Biochemist: The target is the bacterial metallothiol transferase FosB: MTIELDHTIVPSRSQVKSAKLLAELLGVSWAEKSVGPFSPVYINSGLTLDFQETDEEFPIYHVCFRVTEDEFDTILDRIKAAGIKYRSTLRGRMDMQINTAFGGRMIYWNEPDGHQWEMLTVSYARQES

The starting nanobody, numbered sequentially along its chain, is: QVQLVESGGGLVQAGGSLRLSCAASGLTFSTYVMGWFRQAPGKEREFVAAILVNGRAGYADSVKGRFTISRDNSKNTQYLQMNSLKPEDTAVYYCAADKDIFPLPSDDYEYWGQGTQVTVSS

Structural biologist: Every structure here is computed, and every verdict on binding rests on a prediction about the interface rather than a measurement.

Biochemist: How do Asp100Asn and Leu104Val, in the binder's CDR3, fare?

Structural biologist: They are predicted to be neutral, so the starting nanobody remains the working design. Uncharged Asn100 gives up the salt bridge to the target's Arg91. Val104 still rests against the target's Phe102 but lacks leucine's backbone hydrogen bond to its Asn99. Neither contact appears essential here.

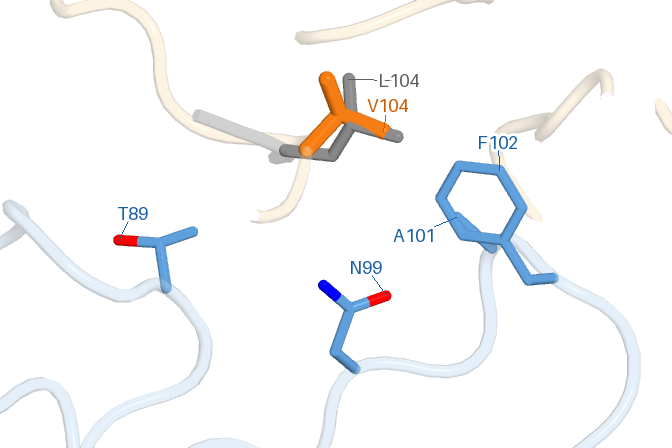
Leu104Val near target Asn99 and Phe102, with the old side chain gray, the new one orange and target residues blue. Only one of the repeated predictions is pictured each time, with dashes for its possible hydrogen bonds; a bond that most other predictions lack is treated as absent in the text.

Biochemist: What about Leu52Val in CDR2 with Leu104Phe?

Structural biologist: That is a predicted loss, so we discard it. Both leucines lie against the target's Phe102, and Leu52 also meets its Tyr124. Shortening one and enlarging the other may spoil that fit, but the candidate's placement is too uncertain to read new contacts.

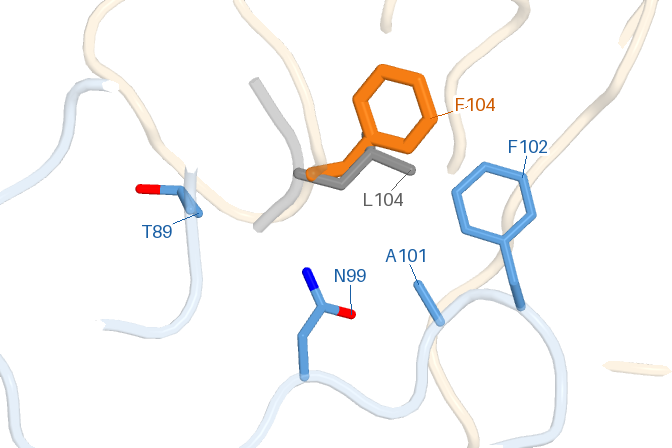
Leu104Phe beside target Thr89, Asn99, Ala101 and Phe102.

Biochemist: And Asp98Ser with Asp107Glu, both in CDR3?

Structural biologist: The pair is predicted to stabilize the complex and becomes the working design. The contacts don't explain why: Ser98 drops a salt bridge to the target's Arg91, neither residue at binder position 107 holds a lasting contact, and the binder's Pro105 leaves the target's Asn99.

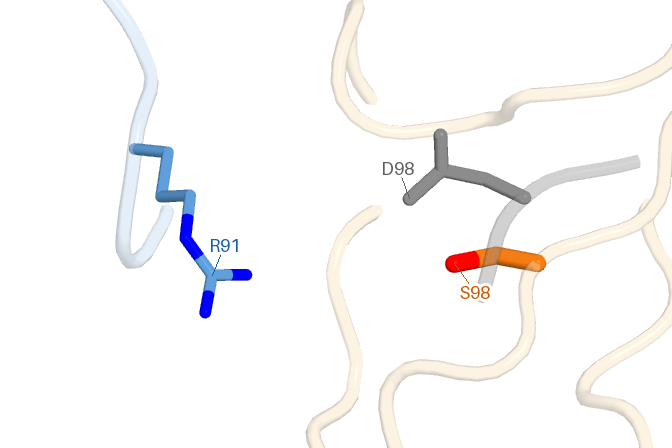
Asp98Ser near target Arg91.

Biochemist: What happens with Phe102Pro and Pro105Arg in the same loop?

Structural biologist: A predicted gain, and both carry forward. The binder's Phe102 only grazes the target's Tyr124, whereas proline nestles among its Phe102, Met106, Tyr108 and Tyr124, a hydrophobic patch that suits a compact nonpolar ring. Pro105 simply leans on the target's Thr89; arginine hydrogen-bonds to it and pairs with its Asp95, despite the nearby positive Arg93. The binder's Glu107 now bridges to that Arg93, though Asp100 loses its salt bridge. Either edit could be responsible.

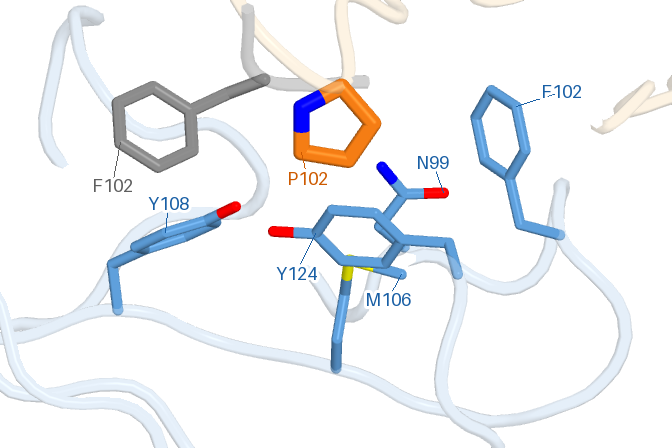
Phe102Pro among target Phe102, Met106, Tyr108 and Tyr124, with the old binder laid onto the new pose.

Biochemist: Suppose the candidate has Pro103Gly and Arg105Ser?

Structural biologist: That is predicted to be harmful, and we set it aside. Serine touches the target's Thr89 but lacks arginine's hydrogen bond there and its salt bridge to Asp95. Glycine loses proline's faint contacts and may loosen CDR3, where Pro102 slips off the target's Met106.

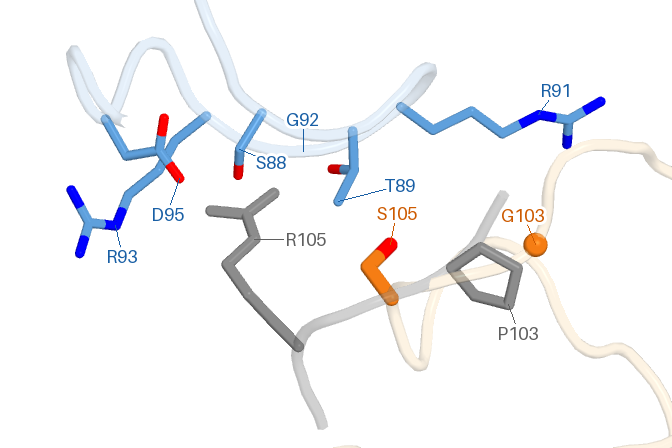
Arg105Ser and Pro103Gly near target Thr89, Arg93 and Asp95.

Biochemist: How about Tyr59Trp in CDR2 with Asp100Met?

Structural biologist: They are predicted to destabilize the complex, so neither stays. Trp59 keeps tyrosine's backbone hydrogen bond to the target's Ala101, which needs no particular side chain. Met100 touches the target's Leu90 as well as Arg91, but removes a negative charge beside a positive loop. The binder's Glu107 also loses its bridge to Arg93, so weaker electrostatics may contribute.

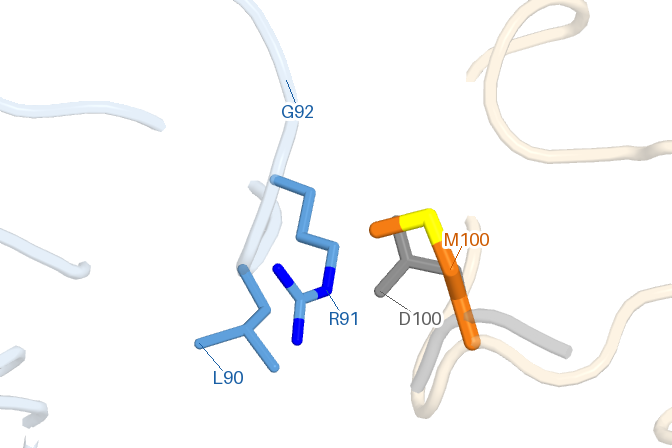
Asp100Met beside target Leu90, Arg91 and Gly92.

Biochemist: What do Ala57Thr in CDR2 and Ser106Ala in CDR3 do?

Structural biologist: They are predicted to be harmless but bring no gain, and the working design stands. Threonine, like alanine, only brushes the target's Ala101 and Phe102, while binder position 106 makes no consistent contact either way.

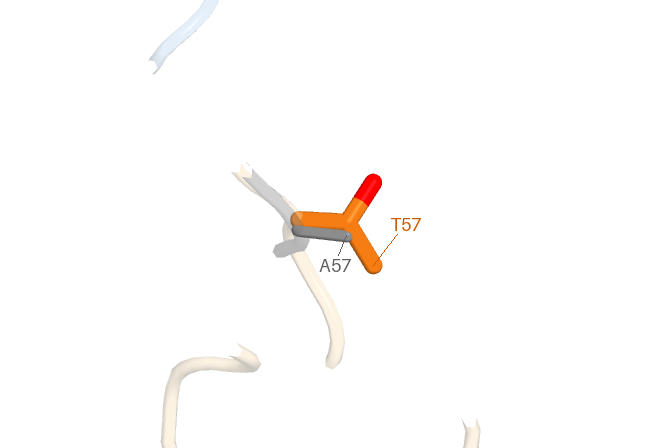
Ala57Thr, with no target residue close enough to be drawn.

Biochemist: And Arg56Tyr in CDR2 with Pro102Phe?

Structural biologist: A large predicted loss rules them out. The binder's Arg56 hydrogen-bonds to the backbone of the target's Phe102 and Ser123, lies along its Tyr124 and pairs with its Glu128. Tyrosine cannot supply that charge, and the other edit removes the well-seated proline. The candidate has no reliable placement, so these reasons are inferred from the old contacts.

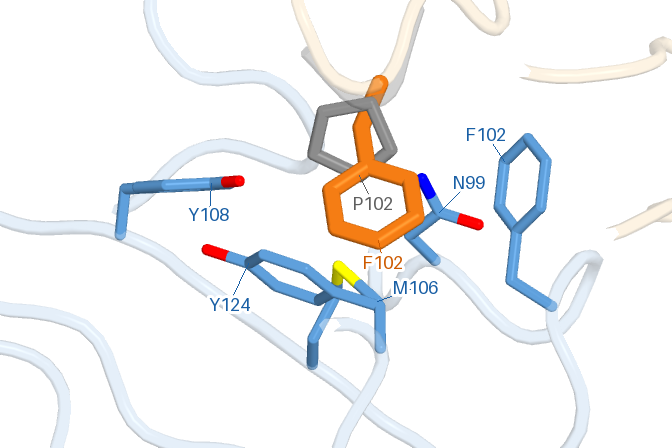
Pro102Phe near target Phe102, Met106, Tyr108 and Tyr124.

Biochemist: Where do Pro103Asn and Leu104Ile in CDR3 take us?

Structural biologist: To a new working design, as they are predicted to be beneficial. Asn103 skims the target's Thr89 much as proline does, and Ile104 takes over leucine's contact with its Asn99. The binder's Asp108 even loses its contact with Thr89, so the contacts leave this gain unexplained.

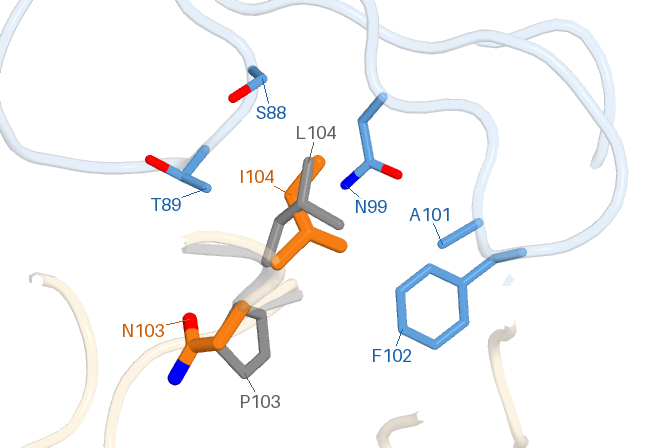
Leu104Ile and Pro103Asn near target Thr89, Asn99 and Phe102.

Biochemist: What of Asn54Asp in CDR2 with Arg105Lys?

Structural biologist: The combination is predicted to be deleterious and is dropped. Asn54 hydrogen-bonds to the backbone of the target's Tyr124 and Ala125; aspartate, lacking a side-chain donor, loses both bonds. Lys105 keeps the salt bridge to the target's Asp95 and reaches its Gln97, but forfeits arginine's hydrogen bonds to Thr89 and the backbone of Arg91 and Arg93. The binder's Arg56 also leaves Glu128. Charge alone may be insufficient at position 105.

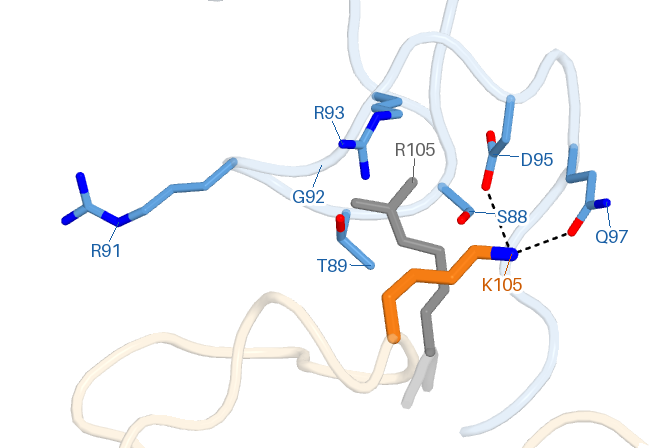
Arg105Lys near target Thr89, Arg91, Arg93, Asp95 and Gln97.

Biochemist: How does CDR2 take Ala50Trp and Arg56Lys?

Structural biologist: They are predicted to destabilize the complex severely, and neither is kept. Ala50 sits just within reach of the target's Phe102, where tryptophan may be too bulky. Lysine retains the charge but probably cannot match Arg56's hydrogen bonds to the target backbone at Phe102, Ser123 and Arg126. No dependable pose emerges to check either idea.

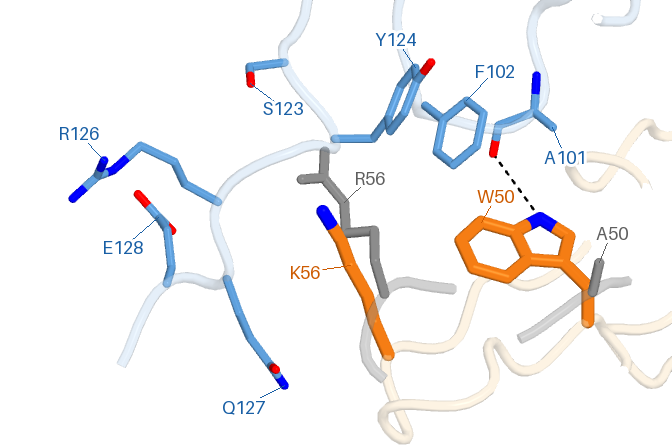
Arg56Lys and Ala50Trp near target Phe102, Ser123, Arg126 and Glu128.

Biochemist: And Gly55Thr with Gly58Ser, also in CDR2?

Structural biologist: The prediction is neutral, leaving the working design unchanged. Both glycines make only glancing contact. Thr55 adds a hydrogen bond to the target's Gln127, and Ser58 one to its Ala101 backbone. However, the pose shifts: the binder's Phe47 and Tyr59 lose Ala101, and its Lys64 loses the target's Thr100. Gains and losses may cancel.

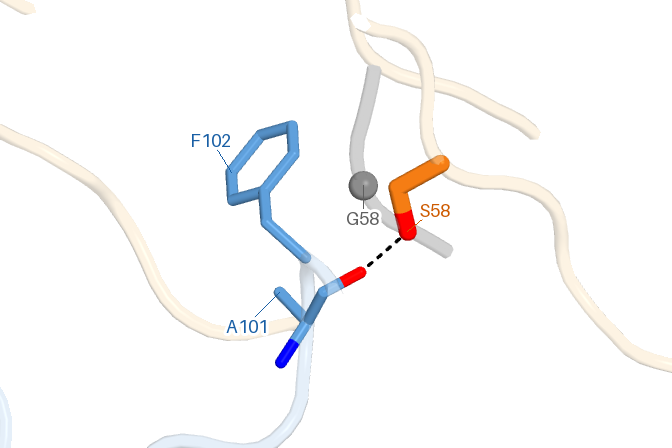
Gly58Ser beside target Ala101 and Phe102.

Biochemist: What comes of Ala50Phe with Pro102Glu?

Structural biologist: They are predicted to be very harmful, so we pass on them. Phe50 presses against the target's Ala101 and Phe102, which alanine hardly reaches. Glu102 hydrogen-bonds to the target's Tyr108 and Tyr124, but replaces proline's nonpolar fit with a negative charge near its Glu118. Repulsion and the cost of burying that charge could outweigh the new contacts.

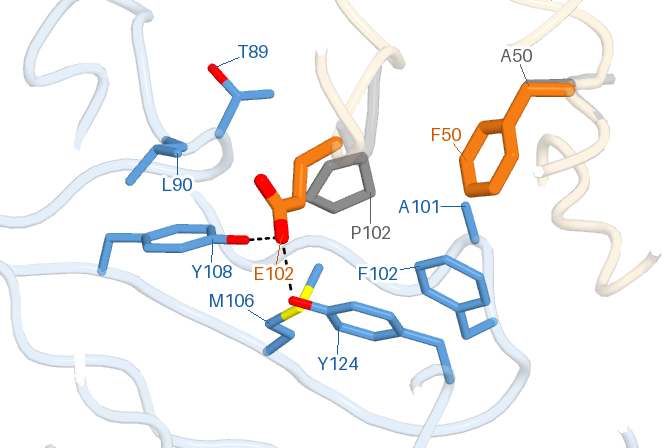
Pro102Glu and Ala50Phe near target Ala101, Phe102, Tyr108 and Tyr124.

Biochemist: What if Ile104Leu and Arg105Pro restore those two starting residues?

Structural biologist: The predicted loss is large, so Ile104 and Arg105 stay. Leucine loses isoleucine's contact with the target's Asn99. Proline still touches its Thr89 but can make neither arginine's hydrogen bonds nor the salt bridge to Asp95, and the binder's Glu107 parts from Arg93. Losing this polar network is a plausible cause.

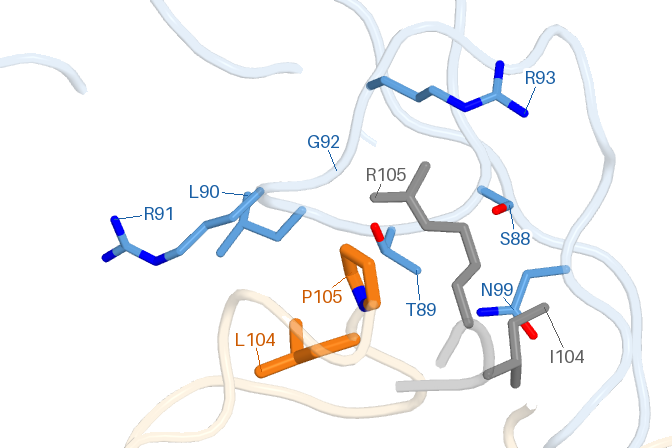
Arg105Pro and Ile104Leu near target Thr89, Arg91, Arg93 and Asn99.

Biochemist: How do Ile101Val and Asp108Tyr in CDR3 compare?

Structural biologist: They are predicted to be deleterious and are left behind. Both original residues have only marginal contacts, whereas Val101 meets the target's Tyr124 and Tyr108 lies against its Arg91 and Gly92. Yet the binder's Arg105 loses its hydrogen bonds to that loop's backbone, which may matter more.

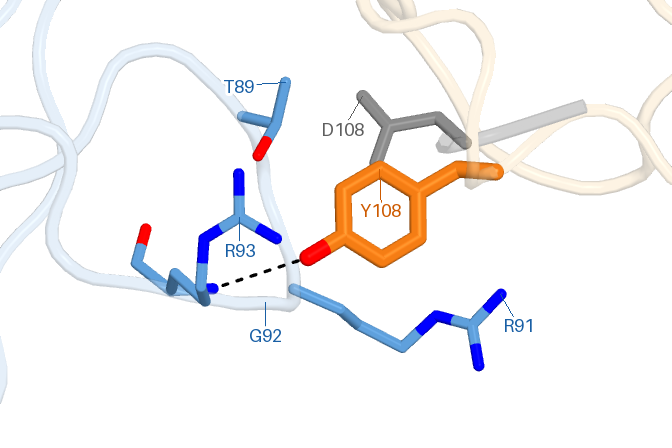
Asp108Tyr beside target Thr89, Arg91, Gly92 and Arg93.

Biochemist: And Gly55Thr together with Ala57Thr?

Structural biologist: This pair is predicted to be helpful and becomes the working design. Thr55 turns glycine's faint contact with the target's Gln127 into a hydrogen bond, this time without a pose shift. Thr57, like alanine, only grazes its Ala101 and Phe102, and the binder's Asp108 regains contact with Thr89. The new hydrogen bond may contribute, though each edit also appears in a neutral pair.

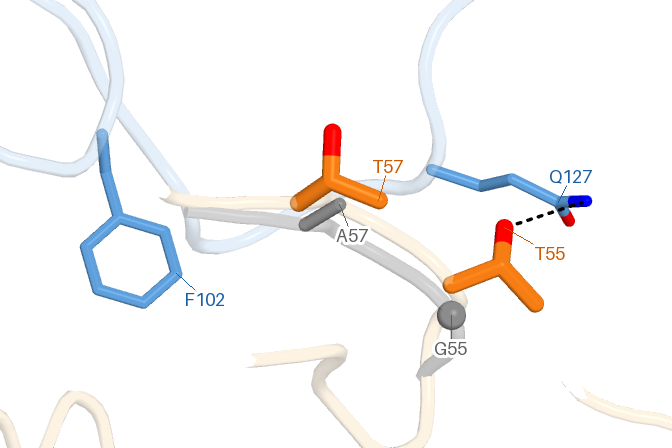
Ala57Thr and Gly55Thr near target Phe102 and Gln127.

Biochemist: Which design is best overall?

Structural biologist: That one, a large predicted gain over the start, with a moderately confident interface. It carries Gly55Thr, Ala57Thr, Asp98Ser, Phe102Pro, Pro103Asn, Leu104Ile, Pro105Arg and Asp107Glu: QVQLVESGGGLVQAGGSLRLSCAASGLTFSTYVMGWFRQAPGKEREFVAAILVNTRTGYADSVKGRFTISRDNSKNTQYLQMNSLKPEDTAVYYCAASKDIPNIRSEDYEYWGQGTQVTVSS

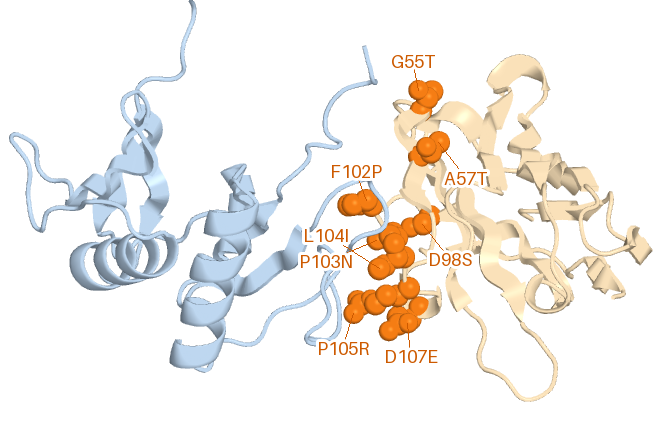
The final complex, with the target pale blue, the binder pale orange and side chains that differ from the start as orange spheres.

Biochemist: So what does FosB want from a binder?

Structural biologist: The predictions favor a nonpolar center flanked by polar anchors. The binder's Leu52 and compact Pro102 cover the target's Phe102 and Tyr124, with aliphatic Ile104 against its Asn99. On one flank, the binder's Asn54, Thr55 and Arg56 offer hydrogen bonds along the target's Ser123 to Gln127, and Arg56 pairs with Glu128. On the other, the binder's Arg105 grips the target's loop backbone and Asp95, while acidic Asp100 and Glu107 meet its Arg91 and Arg93. The binder's Phe47, Tyr59 and Lys64 hold the target's Thr100 and Ala101.

Because the edits come in pairs, individual blame is uncertain. Still, the predictions disfavor replacing the binder's Arg56 or Arg105, even with lysine, putting a bulky aromatic at its position 50, or placing an acid at its positions 54 or 102.